The target is a response regulatory domain-containing protein from Actinomycetota.

Target sequence: MTTAAKPIIIVYSDDSSVRSAIVAALGKRVAADMPEHQIQEFATGPALRAFVDRKSASGALRADLFILDGEAVPEGGMGIARQLKDEVFNCPPVLLITGRREDAWLAAWSRAEASVIHPIDPFTLANTVADLLRTQTTASIR

Starting binder: SRRRRLIKEIWQGLNRIQVLIMKYRDVVRDGEPGDPEVEAKIEKIFRAIEESVRDIEEAIKRLLQ

A model of the two together, with the target as the first chain:
Amino acid sequence: MTTAAKPIIIVYSDDSSVRSAIVAALGKRVAADMPEHQIQEFATGPALRAFVDRKSASGALRADLFILDGEAVPEGGMGIARQLKDEVFNCPPVLLITGRREDAWLAAWSRAEASVIHPIDPFTLANTVADLLRTQTTASIR
Amino acid sequence: SRRRRLIKEIWQGLNRIQVLIMKYRDVVRDGEPGDPEVEAKIEKIFRAIEESVRDIEEAIKRLLQ
């Protein structure tokens, strides 16, 4: 039986309204040709780090995409993105949501694969997520 | 609330400064001293730090009003 595994999308923001907006924008599928996904939400940097550390140490990190709120407090998503890219072997794609358009150069420095700007546009977010998940699938076919 | 929003703005400024300092360390580590392109990157980083400092000061000023 060959069914595509459900993508696991990790969502980080301290703000529950931001997390809800992301979940709503993604729906059950990000595009008609994409499988249904699972979302795992984190409200704090320590909780996200504990999850990643536990799974990375075992080699069993099950995440296909990180969506990180760059405006989150007390820890912003941009620093977390850089930390993930530095510390996680074969780190999944990272999508940053930034508060300033002019901070794209910092998002690029973090090595996030994409960024979108607050307030969240559902179509832009869903399309960006779909593109990142498609790239992840292609890379793993090797 | 206004107070809660201003406190969040202060945190966001501090977080931005932290990221800028990390980027500064990378630029110094990877670059050649005296290279005009490296110096331009450093200058941009410092201007952005100063911007965040001003944003934090303004938010504090508003809290005190």
């Amino acid at each position: 039986m060959t069914t595509a595994a459900k993508p696991i999308i990790i969502v980080y923001s301290d703000d529950s309204s931001v997390r809800s907006a992301i979940v709503a924008a993604l729906g059950k599928r990000v595009a008609a040709d994409m499988p249904e996904h699972q979302i795992q939400e984190f409200a704090t940097g320590p909780a996200l780090r504990a999850f990643v550390d536990r799974k990375s140490a075992s080699g069993a990190l099950r995440a296909d995409l990180f969506i990180l709120d760059g405006e989150a407090v007390p820890e912003g998503g941009m620093g977390i993105a850089r930390q993930l890219k530095d510390e996680v072997f074969n780190c999944p794609p990272v999508l940053l949501i930034t508060g300033r358009r002019e901070d794209a150069w910092l998002a690029a420095w973090s090595r996030a694969e994409a960024s979108v700007i607050h307030p969240i546009d559902p179509f832009t977010l869903a399309n960006t997520v779909a593109d990142l998940l498609r790239t992840q699938t292609t890379a793993s076919i090797r | 609330s206004r107070r809660r929003r201003l406190i969040k703005e202060i945190w966001q400024g501090l977080n931005r400064i932290q990221v800028l300092i990390m980027k500064y360390r990378d630029v110094v580590r990877d670059g050649e001293p005296g290279d005009p392109e490296v110096e331009a990157k450093i200058e941009k980083i410092f201007r952005a730090i100063e911007e965040s400092v001003r944003d934090i000061e303004e938010a504090i000023k508003r809290l005190l009003q």

All structures and binding effects here are model predictions, and experiments might show something different.

The mutant K23→R + D26→N + E51→R scores far below the starting design. The model cannot place it reliably, so only the old contacts offer clues. On the binder's first helix, K23 lies against target W105 and W109, while D26 forms a salt bridge with target R82 and a hydrogen bond to W109. On the second helix, E51 pairs with target R100. The swaps remove negative charge opposite both arginines and add positive charge near R100, a plausible source of trouble.

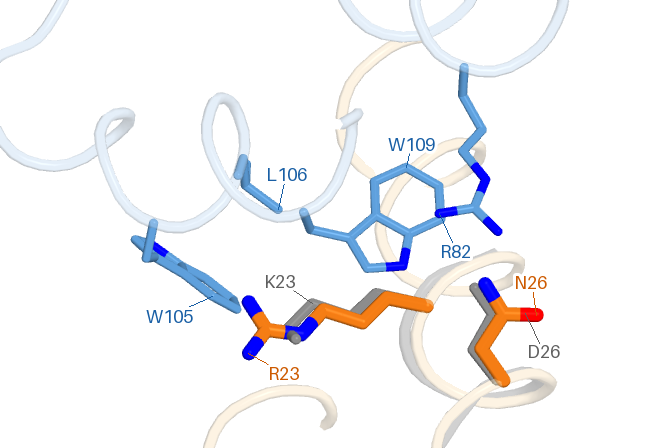
K23→R and D26→N near target R82, W105, L106 and W109, with old side chains in gray, new ones in orange and target residues in blue. Throughout, dashed lines are the polar contacts of just the one model drawn; the text counts only contacts that most of the models share.

W11→S + R16→D + K23→V is a poorer predicted binder than the start. Serine still touches target V73 but lacks the tryptophan's reach to P74. R16 had a salt bridge with target D103, whereas aspartate finds no lasting partner. The binder's N15 also loses its hydrogen bond to the backbone of target P74. V23 retains contact with both target tryptophans, so the other swaps are likelier causes.

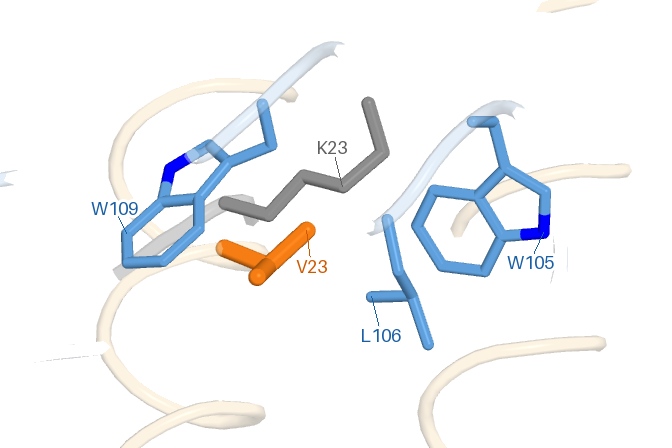
K23→V beside target W105, L106 and W109.

R16→E + L20→W + D26→W is predicted to weaken binding greatly. No dependable bound structure emerges. The swaps remove the salt bridges to target D103 and R82, and put a large ring where L20 nestled against target W105 and L106. Lost charge pairing and crowding could both contribute.

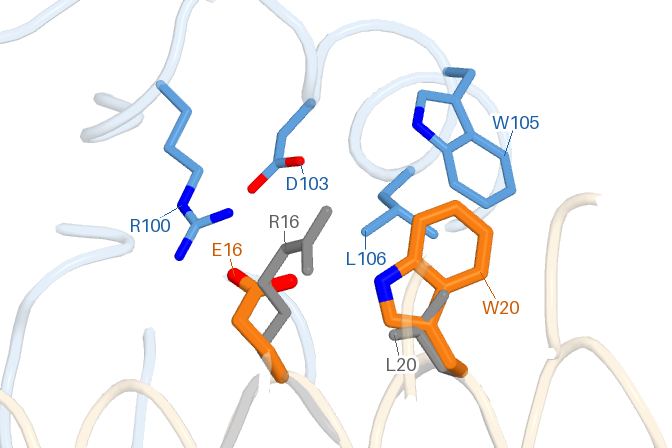
R16→E and L20→W, laid onto the starting design's pose, with target R100, D103, W105 and L106.

K8→N + K44→R + E51→Q scores above the start. N8 gives up the lysine's salt bridge with target D15 and only grazes target V73. On the second helix, R44 rests against target W105 as the lysine did, and its flat, charged end is chemically well suited to an aromatic ring. Q51 loses the salt bridge with target R100 but also escapes the like charge of target E102, which may offset the loss. The binder's V19 shifts from target M78 to L106. No swap can be credited alone, and all three carry forward into what is now the current lead.

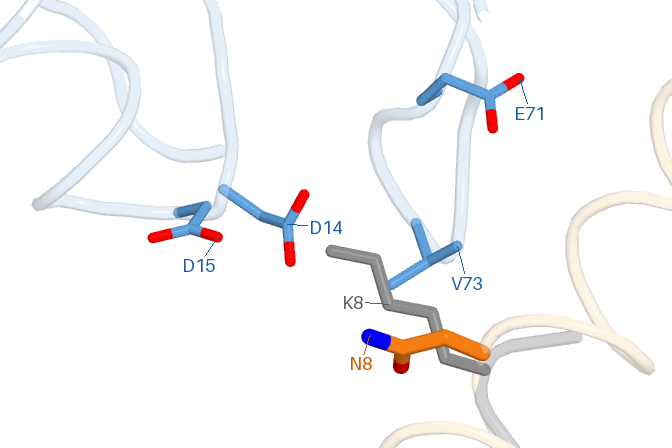
K8→N near target D14, D15, E71 and V73.

M22→L + K23→Q + D26→S is expected to be a weaker binder than the current lead. All three positions touched target W109. The shorter, branched leucine loses that contact, Q23 keeps it but leaves target W105, and S26 is reduced to brushing target R82. A thinner cover over the tryptophans and the missing salt bridge probably account for the decline.

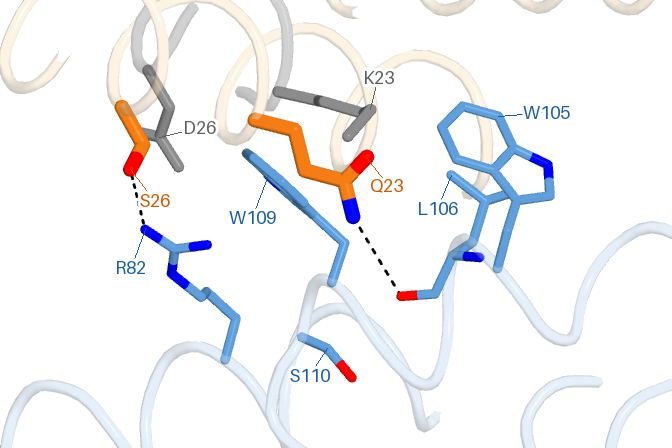
K23→Q and D26→S with target R82, W105, L106, W109 and S110.

R16→N + V19→H + D26→L is predicted to diminish binding sharply. Its placement is too uncertain to read contacts from. Both salt bridges of these positions, to target D103 and R82, lose their charged binder partner. Histidine is also bulkier and more polar than V19, and may fit badly between target L106 and W109.

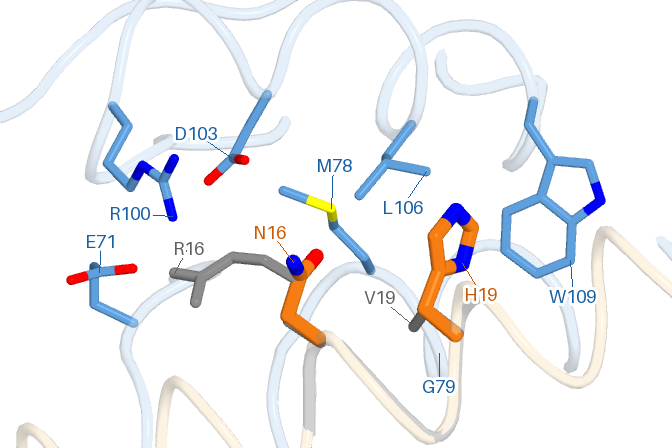
V19→H and R16→N, overlaid on the current lead's pose, with target E71, M78, G79, R100, D103, L106 and W109.

K23→V + A48→S + E57→L is a better predicted binder than the current lead. V23 touches target W109 but not W105 here, offering a compact hydrophobic surface in place of a flexible, charged chain. S48 only skims target W105, where alanine sat more snugly, and position 57 stays off the interface. The contacts do not clearly explain the gain, though it suggests that valine was not what hurt the earlier mutant containing it. All three swaps join the current lead.

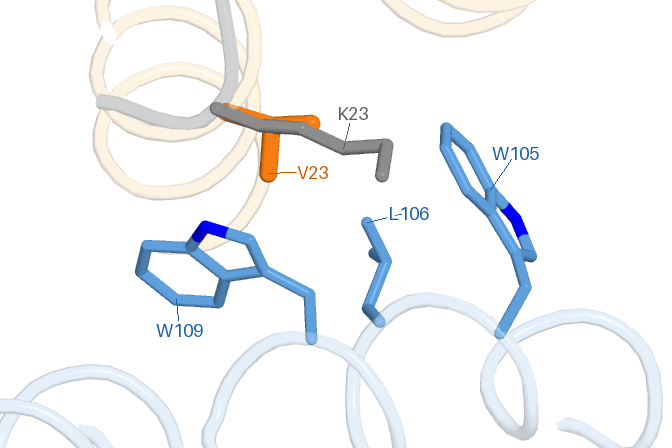
K23→V against target W105, L106 and W109.

M22→Y + D26→G + D55→L scores below the current lead. Tyrosine leaves target W109 to lie against R82 and hydrogen-bond to target D86. G26 has no side chain to hold R82 or W109, and L55, on the second helix, cannot replace the aspartate's salt bridge with target R100. The binder's V19 loses W109 too, although its K41 picks it up. The new contacts apparently fail to repay the old ones.

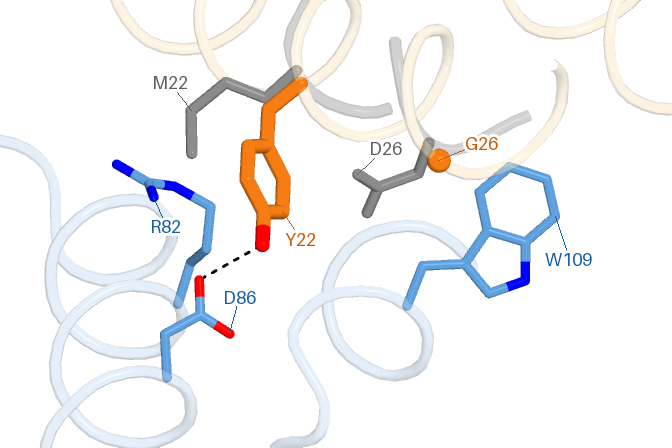
M22→Y and D26→G near target R82, D86 and W109.

N8→Q + V23→I + R29→N is predicted to weaken binding. Q8 makes fuller contact with target V73, I23 reaches target L106 as well as W109, and N29 removes a positive charge from beside target R82. Each looks helpful, so the contacts leave this result unexplained. More contact need not mean a better prediction.

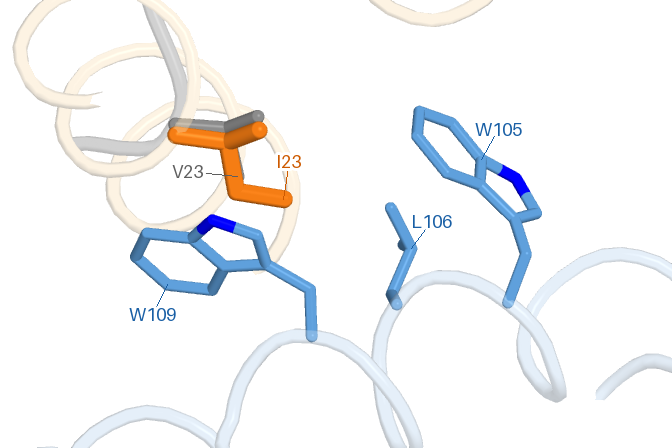
V23→I with target W105, L106 and W109.

With R16→M + V23→A + D26→E, the design is a poorer predicted binder than the current lead. A23 still touches target W109, and E26 preserves both the R82 salt bridge and the W109 hydrogen bond. Methionine trades the salt bridge with target D103 for a hydrophobic contact with L106. That trade is the most visible cost, even though it relieves the like-charge approach to target R100.

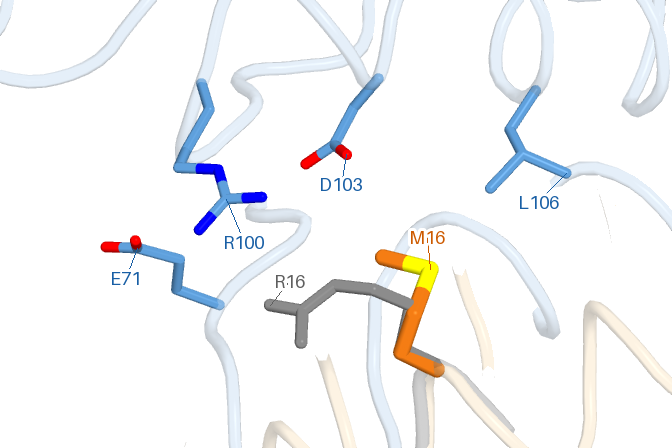
R16→M among target E71, R100, D103 and L106.

E9→R + Q18→G + S48→G is predicted to boost binding. Positions 9 and 18 on the first helix have no stable contact with the target before or after, and glycine gives up the serine's faint touch on target W105. The binder's R16 now fits more closely against target D103. A subtle shift in how the helices sit may be responsible, but the contacts say little, and glycine usually destabilizes a helix. These swaps are kept in the current lead.

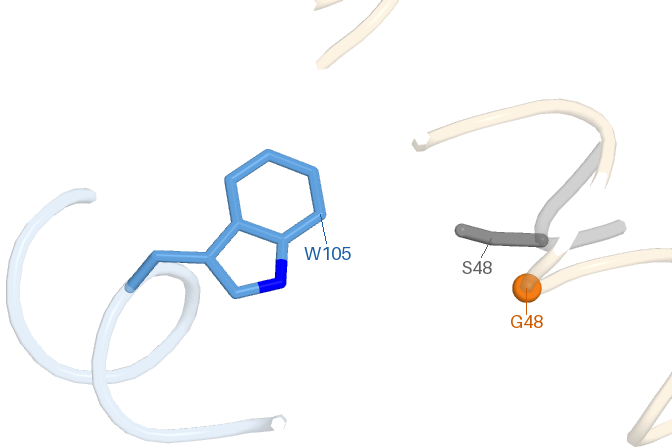
S48→G next to target W105.

Q12→W + M22→G + Q51→A is expected to be a weaker binder. W12 keeps the glutamine's hydrogen bond to the backbone of target E71 but loses V73. G22 gives up target W109 and makes a backbone hydrogen bond to R82 instead. Q51 lies against target R100 in the current lead, and alanine falls short of it. The binder's R16 and V19 lose some packing as well, suggesting a general loosening.

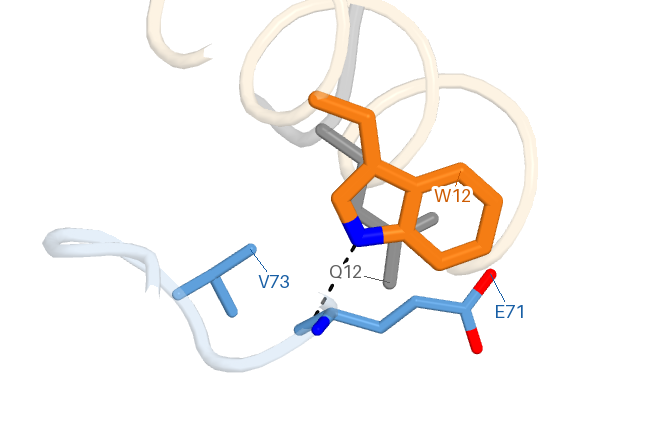
Q12→W beside target E71 and V73.

Q12→E + Q51→R + D55→S scores far below the current lead. E12 loses the backbone hydrogen bond and sets a negative charge beside target E71. Neither R51 nor S55 holds on to target R100, so the salt bridge there disappears. Charge mismatch at both the E71 loop and R100 is a reasonable reading.

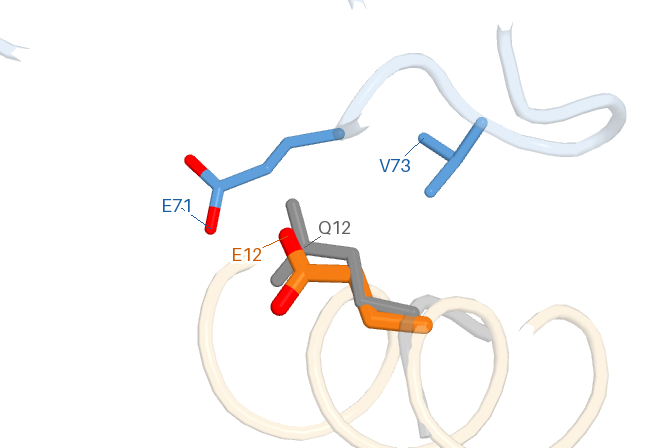
Q12→E near target E71 and V73.

R16→E + V19→L + R44→P is a much poorer predicted binder. The charge reversal gains a salt bridge with target R100 but places E16 next to the like charge of D103. L19 keeps the valine's contacts with target M78 and W109. Proline scarcely reaches target W105 and may distort the second helix. That confounds the comparison, but no replacement of R16 so far has been part of an improvement.

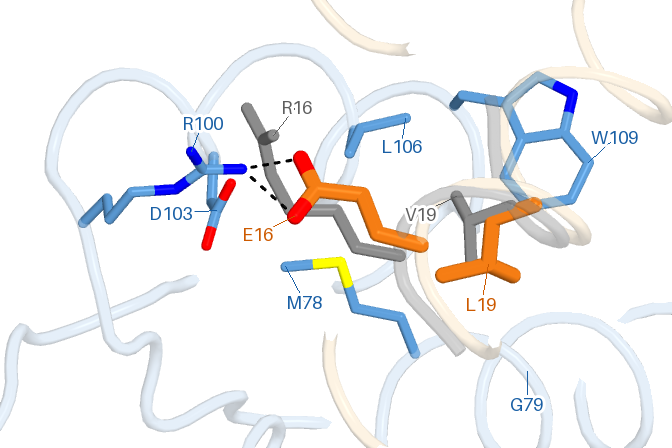
R16→E and V19→L with target M78, G79, R100, D103, L106 and W109.

R44→Y + Q51→R + D55→N is predicted to weaken binding severely. Tyrosine maintains contact with target W105, while R51 loses target R100 and the uncharged N55 merely grazes it. The binder's R16 gains a salt bridge with target E71 but sits less closely against D103. As with Q51→R + D55→S, the binder becomes more positive opposite R100, which points to that shared change as the likely cause.

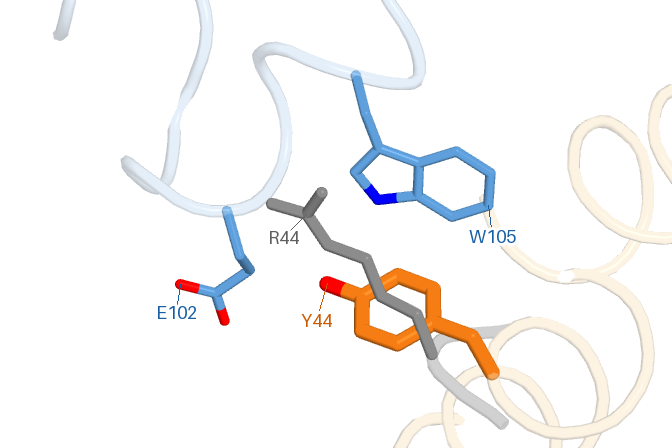
R44→Y beside target E102 and W105.

N15→D + M22→F + Q51→V scores below the current lead. The hydrogen bond from binder position 15 moves from the backbone of target P74 to that of G76. This fits the chemistry, since asparagine can donate a hydrogen bond while charged aspartate can only accept one. F22 still meets target W109, and V51 has only a slight hold on R100. The binder's R16 again gains target E71 while packing less against D103. No single loss stands out.

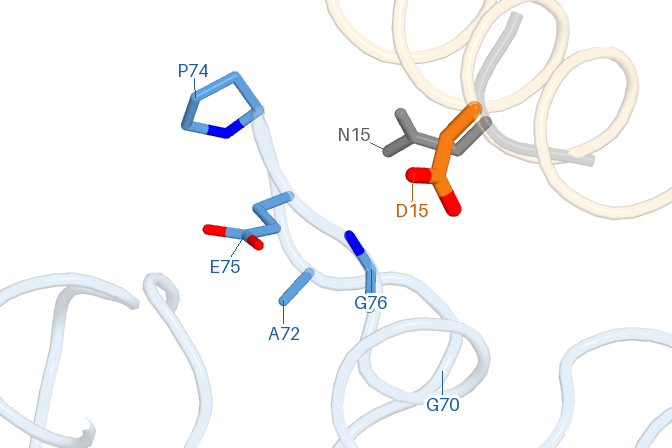
N15→D along target G70, A72, P74, E75 and G76.

Q12→F + D26→T + S52→E is expected to be a far weaker binder. The model finds no trustworthy arrangement for the complex. Phenylalanine lacks the polar side chain that Q12 offers the backbone of target E71, and threonine cannot form a salt bridge with target R82. Any benefit from putting an acid at position 52, at the edge of target R100, appears to be outweighed.

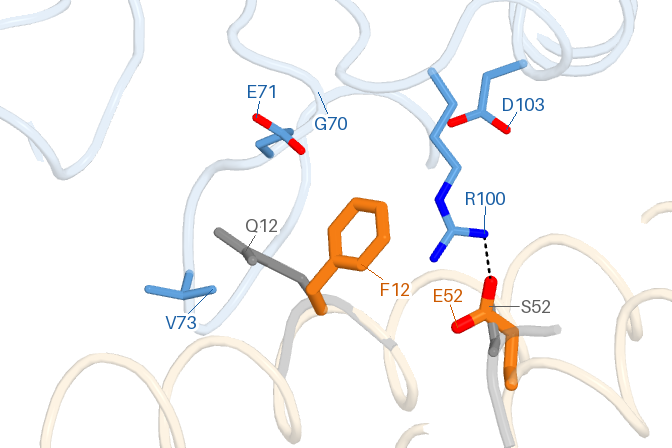
Q12→F and S52→E with target G70, E71, V73, R100 and D103.

The best design overall is the current lead, which carries K8→N + E9→R + Q18→G + K23→V + K44→R + A48→G + E51→Q + E57→L. It scores far above the start, and its interface is modelled with confidence.

Final binder: SRRRRLINRIWQGLNRIGVLIMVYRDVVRDGEPGDPEVEAKIERIFRGIEQSVRDILEAIKRLLQ

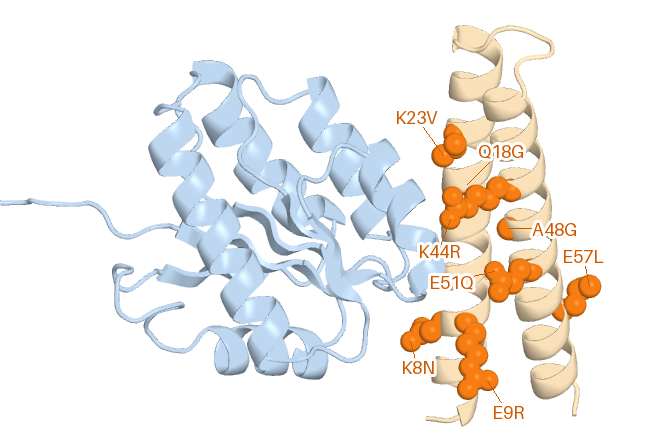
The whole final complex, with the target in pale blue, the binder in pale orange and side chains that differ from the start as orange spheres.

The predictions favor a binder that covers target M78, W105, L106 and W109 with modestly sized hydrophobic side chains: V19, L20, M22, V23 and I45, with R44 also lying against W105. Along the target loop from E71 to P74, they favor W11 for packing and the neutral amides Q12 and N15 for backbone hydrogen bonds. Around these sit the charge pairs, binder R16 with target D103, binder D26 with target R82, and binder D55 with target R100. Neutral glutamine does well at binder position 51, close to both target R100 and E102.

The predictions disfavor replacing binder Q12, R16, M22, D26 or D55, as every mutant that does so scores below the lead it came from. They also argue against arginine at position 51, an acid facing target E71 or D103, and proline at position 44. Because the swaps always come in groups, these preferences are inferences, firmest where several different mutants agree.